# Mutating a nanobody against a PTS system IIA subunit

The target was the lactose/cellobiose-specific IIA subunit of the PTS system from Anaerococcus: MTDTNNNPREELTNAGLKVVAFSGDARSNFLEALDLAKKGKFEEADQYVAMANENLELASLAQKDFLENEAEGSRQGLDFLAIHAQDHYMTTLLLRDLIHNLIDIYKK

The starting nanobody, numbered sequentially along its chain, was: EVQLVESGGGLVQPGRSLTLSCAASGFTVSSALMGWYRQAPGKQRELVAAIASQFPVDADSVKGRFTISRDNAKNSIYLQMNSLRPEDTALYYCAARRRGKPPKYWGQGTQVTVSS

Predicted structure:
């Protein structure tokens, strides 16, 4: 991969792909944690939650590219990939906020 | 089984550059989340840069100055550090989390000291 021009559209696309990839990985980790909690494997579930949180940290770093582009008046505007990336990120953040409550349900 | 060996640290003047290397064994770096972290005395360890698949990211504290890269043939990752500042002085660690495996693995660290 050697695309090196400073195309604003390409930069927004790359930021979106990073956010989708890291958020998607975090979501998969949270869902695995819930499957483990269903099986009573709570210590393993906590390890997957930690992995998910690491992936969300990486998604957050990629997300800052969107904020900087919007503040600078990017000419790309909103496109489908950017909207899709935000949906993935925000819905995964919600899952993070709920994950311990969901795991605790299985501890009963 | 899993080993991470950092190298390339040293004493360097402000404004100069330095490249750190991390050789991995026991797993393939292309299949892992690889990262560089640093810890200054009295501070918590903090992320500097990470790479998964083809997507590198860097932390705000080093934004634009440090670049992580991966060489699959040598099973290694690198950290190119440019425009070094005294506040970059720290012990730098290579870290890995294999795909689908919770344990995170750490190297022993390589010291970077930025001073006149």
């Amino acid at each position: 991969m050697t695309d090196t021009n400073n195309n604003p559209r390409e930069e927004l696309t790359n930021a979106g792909l990073k956010v989708v990839a890291f958020s998607g990985d975090a979501r998969s980790n949270f869902l695995e944690a819930l499957d483990l909690a269903k099986k009573g494997k709570f210590e393993e579930a906590d390890q997957y939650v930690a992995m998910a949180n690491e992936n969300l940290e990486l998604a957050s770093l990629a997300q800052k590219d969107f904020l900087e582009n919007e503040a600078e008046g990017s000419r790309q505007g909103l496109d489908f990939l950017a909207i899709h990336a935000q949906d993935h990120y925000m819905t995964t953040l919600l899952l993070r906020d709920l994950i311990h409550n969901l795991i605790d349900i299985y501890k009963k | 089984e899993v080993q991470l060996v950092e190298s390339g640290g040293g004493l360097v003047q402000p404004g100069r550059s330095l490249t750190l290397s991390c050789a991995a064994s026991g797993f393939t770096v292309s299949s892992a989340l690889m990262g560089w972290y640093r810890q200054a005395p009295g501070k918590q360890r903090e992320l500097v840069a990470a790479i998964a698949s083809q997507f590198p990211v860097d932390a705000d504290s080093v934004k634009g100055r440090f670049t992580i890269s991966r060489d699959n043939a040598k099973n290694s990752i690198y950290l190119q550090m440019n425009s070094l500042r005294p506040e970059d002085t720290a012990l730098y660690y290579c870290a890995a989390r294999r795909r689908g495996k919770p344990p995170k693995y750490w190297g022993q660290g390589t010291q970077v000291t930025v001073s006149s």

All structures and effects on binding described here came from computation, not experiment.

Round 1. A52V+R97K was expected to hurt binding. In the starting nanobody, A52 in the CDR2 loop lay against the target's F22, while R97 in CDR3 rested on the target's M51 and formed a salt bridge with its E54. The mutant could not be placed reliably on the target, so its new contacts were unknown. Valine adds a branch close to the backbone, and lysine keeps arginine's charge with a different reach. Either could have been responsible, and the starting sequence remained the working design.

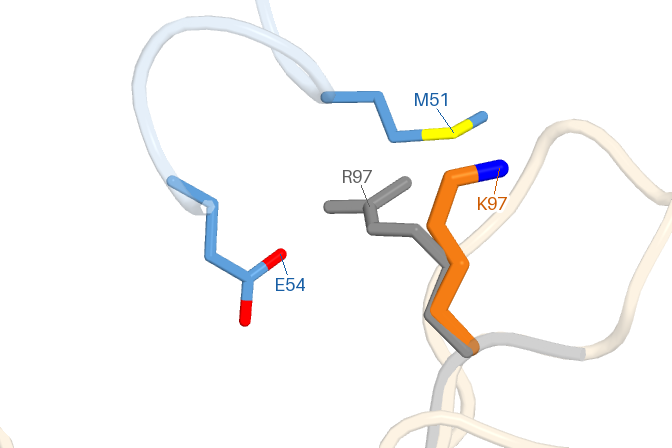
R97K overlaid on the earlier pose, with the old side chain in gray, the new one in orange and target residues M51 and E54 in blue. Only one of the repeated predictions is pictured each time, with dashes for its possible hydrogen bonds; the text goes by what most predictions agree on, which may be fewer bonds.

Round 2. With A52M+P102N, the modelled interface deteriorated. Besides lengthening the side chain next to the target's F22, this pair replaced the CDR3 proline that sat against target residues Q47 and Y48. No dependable binding geometry emerged. Swapping a rigid, nonpolar ring for a polar amide may have suited that surface poorly, though the methionine could not be ruled out.

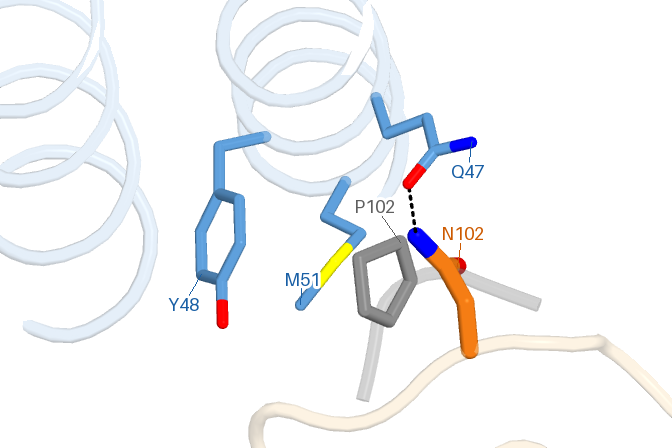
P102N beside the target's Q47, Y48 and M51.

Round 3. P102L left predicted binding essentially unchanged. Leucine kept proline's contacts with the target's Q47 and Y48 and also reached M51, while the nanobody's R99 gained a salt bridge to the target's D25. The proline ring was evidently replaceable by at least one other nonpolar side chain. The added contacts brought no clear advantage, however, and the mutation was not kept.

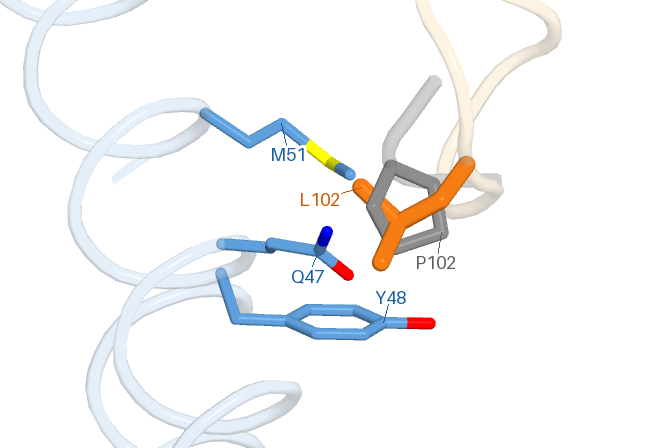
P102L with target residues Q47, Y48 and M51.

Round 4. The R97H mutant was expected to be a stronger binder, and it became the working design. Histidine stayed against the target's M51 but gave up arginine's salt bridge to E54. Meanwhile the nanobody's K104, already paired with that glutamate, settled against it, and the nanobody's L33 lost contact with it. One reading is that K104 supplied enough positive charge there, leaving a compact ring as the better fit at position 97.

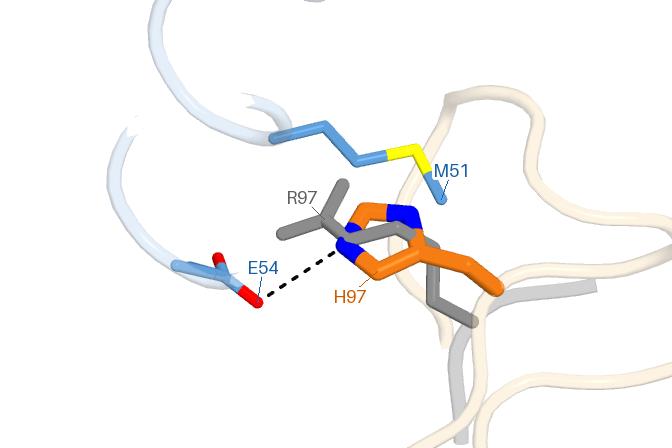
R97H next to the target's M51 and E54.

Round 5. D58F+K101F made the modelled interface deteriorate sharply. Both original residues were peripheral: D58 only grazed the target's L61, and K101 brushed its Y48 and M51. The mutant had no trustworthy placement, so there was no evidence that either phenylalanine used those nonpolar neighbours. Exchanging charged residues for large oily rings may instead have disturbed the loops.

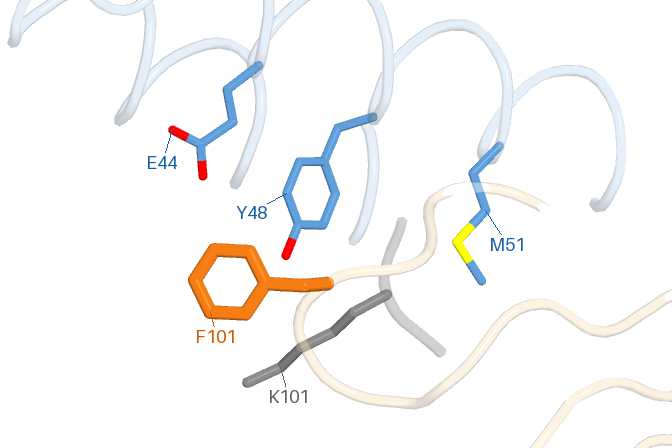
K101F superimposed on the earlier pose, near target residues E44, Y48 and M51.

Round 6. F55Y+K101E was expected to give a much weaker binder. The nanobody's F55 had nestled among L17, K18, A21 and F22 on a target helix, whereas K101 made only glancing contact. The new complex was too uncertain to interpret. Tyrosine's hydroxyl might have been hard to accommodate in that largely nonpolar patch, but the charge reversal in CDR3 could also have contributed.

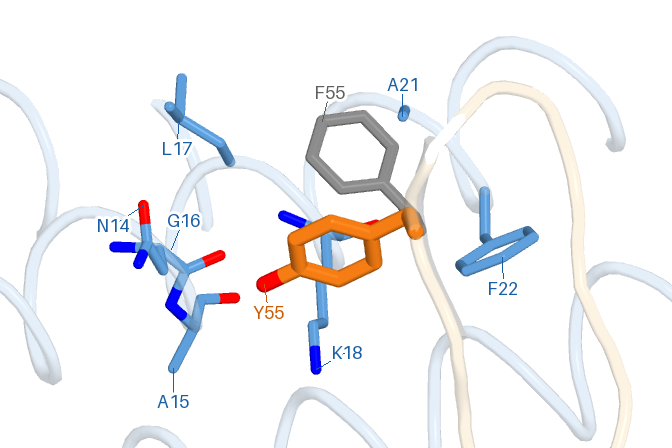
F55Y laid onto the earlier pose, with target residues including L17, K18, A21 and F22.

Round 7. On its own, D58Y was expected to hurt. Tyrosine, like the aspartate before it, hardly reached the target's L61, so the larger side chain bought no real packing. The contacts did not explain the decline, and the working design kept D58.

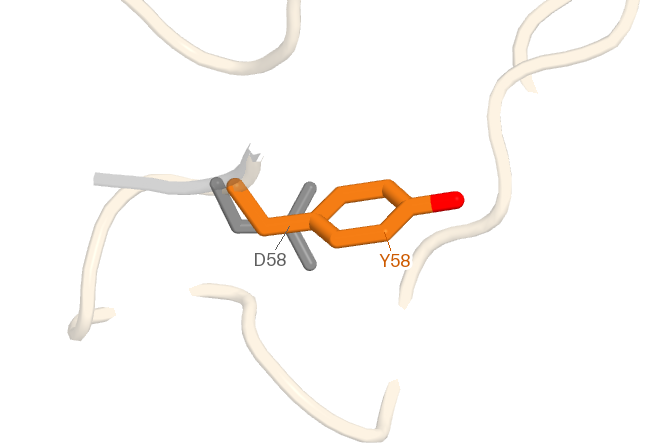
D58Y, with no target residue near enough to be drawn.

Round 8. After P103A, the modelled interface deteriorated greatly. P103 had only skimmed the target's Q47, yet the alanine version could not be positioned with any confidence. Because proline restricts the backbone, a plausible explanation is that it held CDR3 in a shape that presented its neighbours, P102 and K104, to the target. A residue can matter while making very little contact itself.

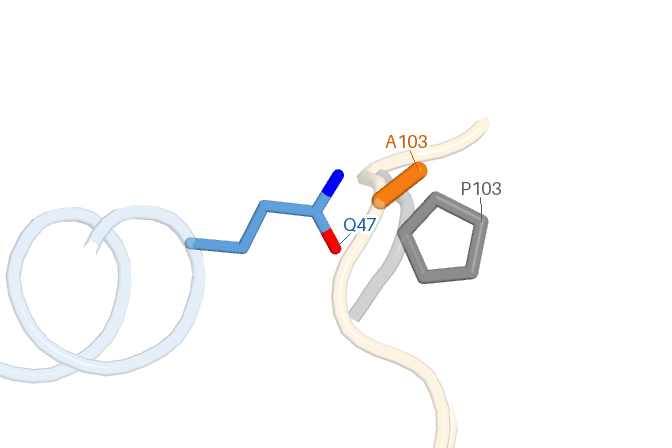
P103A on the earlier pose, alongside the target's Q47.

Round 9. F55H+G100A was expected to hurt badly. Histidine put a smaller, more polar ring where F55 had met the target's L17, K18, A21 and F22. Alanine added a methyl group to G100, which in the working design lightly touched the target's N29 and M51. Poorer packing and a strained CDR3 turn were both possible, and there was no reliable structure to distinguish them.

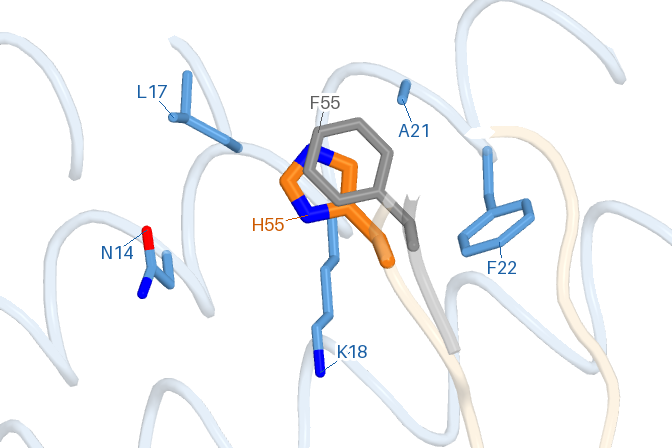
F55H overlaid on the earlier pose, among target residues N14, L17, K18, A21 and F22.

Round 10. The H97R+P102I mutant was expected to be a weaker binder. It altered both the histidine against the target's M51 and the proline against its Q47 and Y48, and the resulting contacts could not be established. Restoring arginine reversed the favorable mutation of round 4, which might have been enough to explain the loss without any harm from isoleucine.

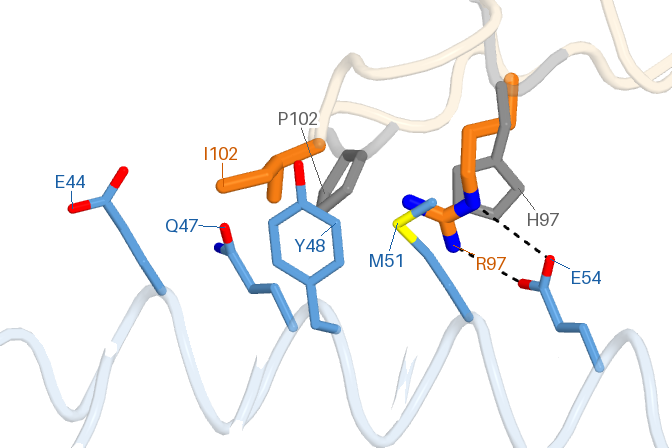
H97R+P102I with the target's E44, Q47, Y48, M51 and E54.

Round 11. K101L+P102V brought a large deterioration in the modelled interface. K101 had sat at the fringe of the target's Y48 and M51, with P102 more firmly against Q47 and Y48. Although both replacements were hydrophobic, no convincing complex resulted. Removing a charge and a backbone restraint from adjacent positions may have changed the shape of CDR3.

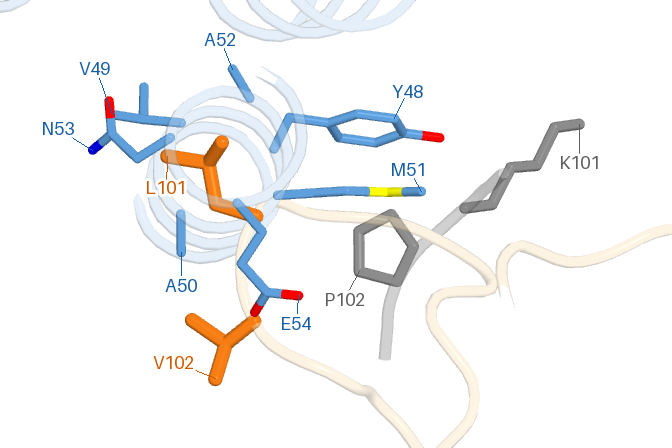
K101L+P102V placed on the earlier pose, beside the target stretch from Y48 to E54.

Round 12. With S53G+P56M, the modelled interface improved, and both mutations entered the working design. Neither serine nor glycine at position 53 made a lasting target contact, and methionine preserved proline's backbone hydrogen bond to the target's K18. The differences appeared elsewhere, as the nanobody's P102 gained contact with the target's M51 and its V57 lost contact with the target's F22. Both mutations allow more backbone freedom, so CDR2 may have relaxed into a better fit, but neither could be credited separately.

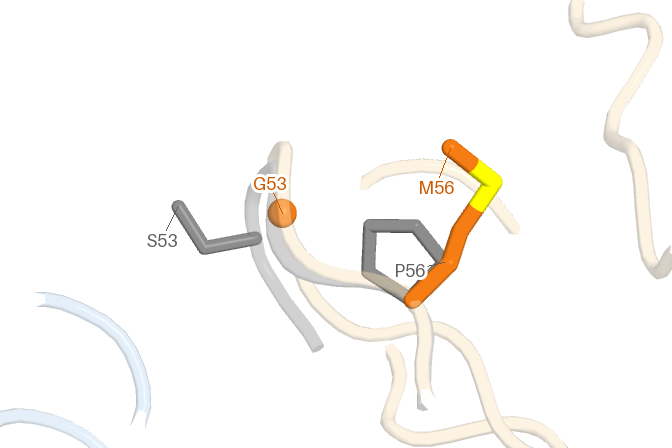
S53G+P56M, with no target residue close enough to appear.

Round 13. F55I+G100V was expected to produce a far weaker binder. Isoleucine remained hydrophobic but lacked the flat ring that had lain against the target's L17, K18, A21 and F22. Valine introduced a branched side chain where glycine had just reached the target's N29 and M51. The mutant's placement was unresolved, and as in round 9, the two positions could not be judged apart.

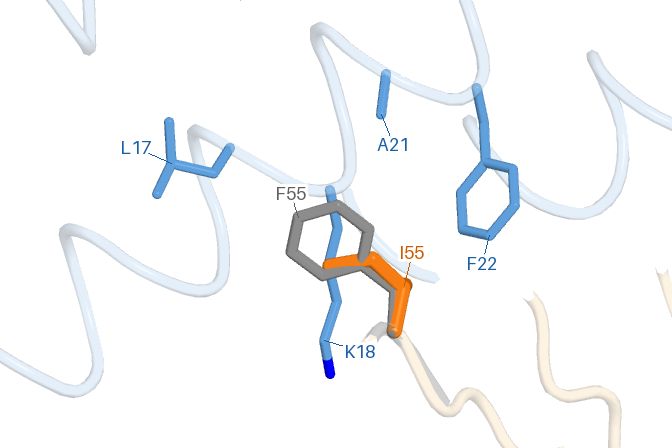
F55I superimposed on the earlier pose, with the target's L17, K18, A21 and F22.

Round 14. The modelled interface deteriorated markedly with V57Y+P102M. V57 had fitted against the target's L58 and L61, and P102 against its Q47, Y48 and M51. No credible arrangement was found for the larger replacements. Tyrosine may have crowded the target's leucines, although a flexible methionine in CDR3 could also have carried a cost.

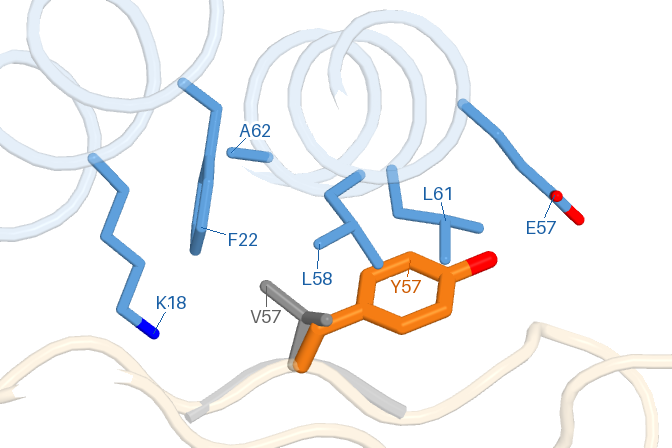
V57Y on the earlier pose, near target residues including F22, L58 and L61.

Round 15. G100L alone was expected to hurt severely. Glycine had made only faint contact with the target's N29 and M51, and the leucine mutant had no well-defined position on the target. The loop may have needed backbone angles that favor glycine, or there may have been too little room for a side chain. Either explanation would also fit the alanine and valine variants in rounds 9 and 13, which meant those losses could not be pinned on position 55.

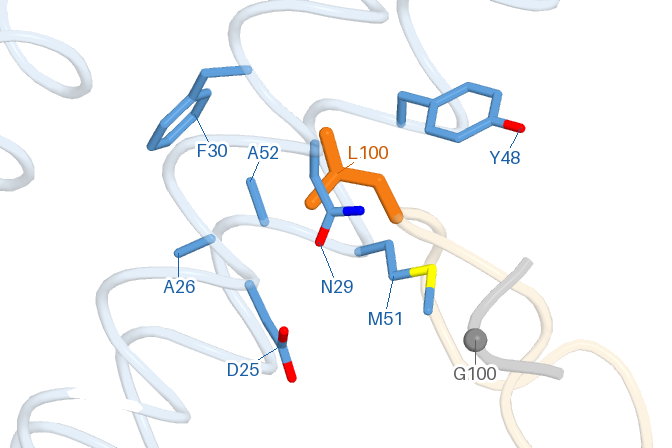
G100L laid onto the earlier pose, with target residues including D25, N29, Y48 and M51.

Round 16. The A59M mutant was expected to be a much weaker binder. A59 had scarcely met the target's L61, and the prediction was too uncertain to show whether methionine came closer. So slight an original contact did not account for the loss. As at position 58, a bigger side chain near this leucine offered no benefit.

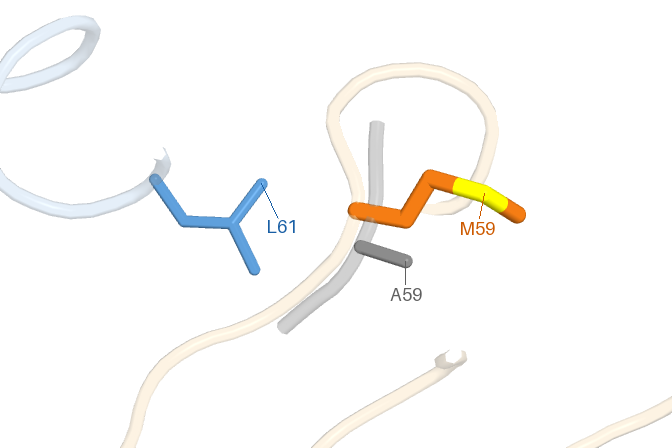
A59M beside the target's L61.

Round 17. A52R was expected to help, and it was carried into the working design. Arginine retained alanine's contact with the target's F22 and added a salt bridge to D25, while the nanobody's framework residue L47 gained contact with the target's L58. Arginine seemed well matched to this site, since its hydrocarbon stem can lie along an aromatic ring while its charged tip reaches an acid about one helical turn away.

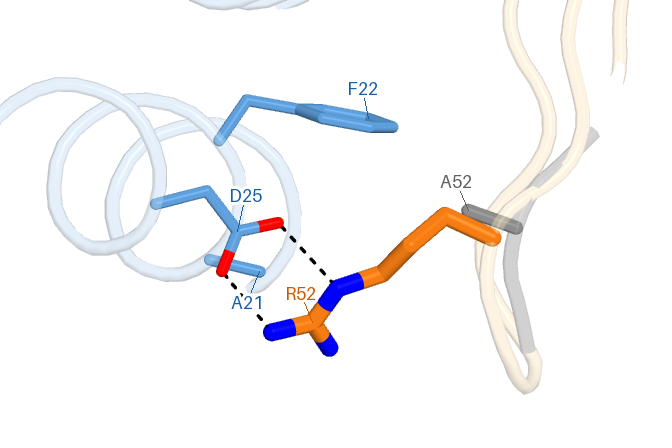
A52R with the target's A21, F22 and D25.

Round 18. R52K+P102T caused a steep deterioration in the modelled interface. Lysine still formed the salt bridge to the target's D25, but it now lay against that aspartate instead of F22. Threonine kept contact with the target's Q47 and Y48 while losing M51, and the nanobody's H97 no longer rested against the target's E54. Preserving the charge pair was therefore not sufficient. Lost packing was a likely cause, though each mutation's share was unknown.

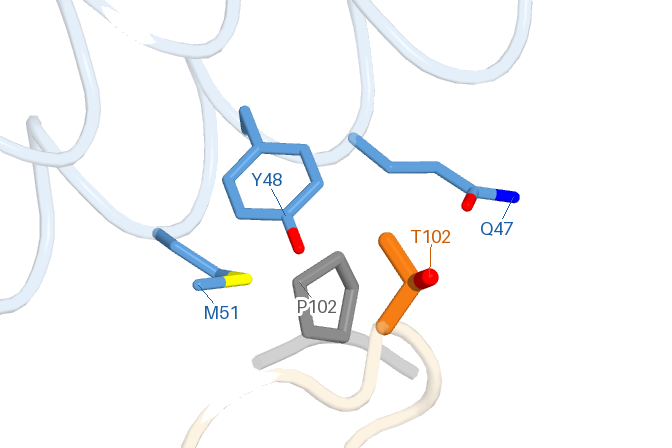
P102T next to target residues Q47, Y48 and M51.

Round 19. R52M+P102W was expected to hurt substantially. Methionine could not reproduce arginine's salt bridge to the target's D25, and tryptophan was far bulkier than the proline that had fitted against the target's Q47, Y48 and M51. Without a dependable model of the complex, lost charge pairing and crowding both remained possible, and the mutations were dropped.

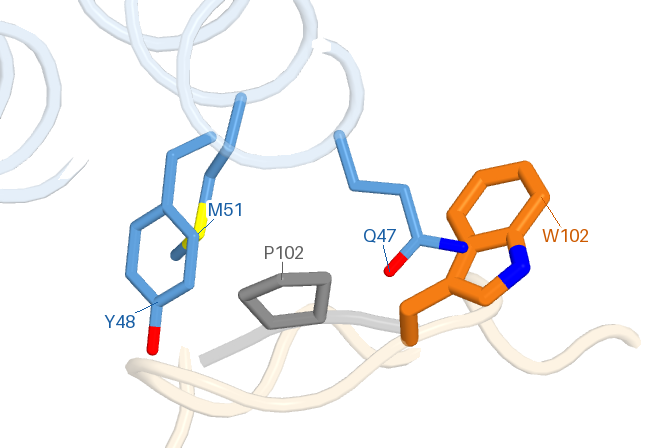
P102W overlaid on the earlier pose, beside the target's Q47, Y48 and M51.

The best design overall came from round 17. It carried A52R+S53G+P56M+R97H and was expected to be a much stronger binder than the starting nanobody, although its interface was predicted with only moderate confidence.

Its sequence was: EVQLVESGGGLVQPGRSLTLSCAASGFTVSSALMGWYRQAPGKQRELVAAIRGQFMVDADSVKGRFTISRDNAKNSIYLQMNSLRPEDTALYYCAAHRRGKPPKYWGQGTQVTVSS

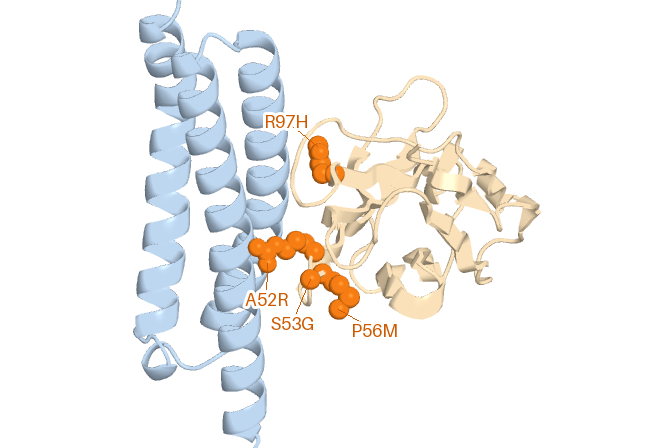
The final complex, with the target in pale blue, the nanobody in pale orange and the side chains changed by A52R+S53G+P56M+R97H as orange spheres.

Against this helical surface, the predictions favored nonpolar packing supported by well-placed charges. In CDR2, that meant arginine at 52 to engage the target's F22 and D25 together, and phenylalanine at 55 against its L17, K18, A21 and F22, although F55 was never mutated alone. Position 56 bonded to the target's K18 through its backbone, and methionine there was favored jointly with glycine at 53. The nanobody's aliphatic L33, L47, A50 and V57 gathered around the target's L58, while its D60 and K63 paired with the target's K64 and D65, respectively.

In CDR3, the predictions favored histidine at 97 against the target's M51 and E54, with lysine at 104 supplying the salt bridge to that glutamate. Position 102 suited proline or leucine against the target's Q47, Y48 and M51. Other residues there appeared only in unfavorable pairs.

The clearest things to avoid were bulk at nanobody positions 58, 59 and 100 and the loss of proline at 103. These residues made little contact with the target, yet the predictions favored leaving D58, A59, G100 and P103 as they were.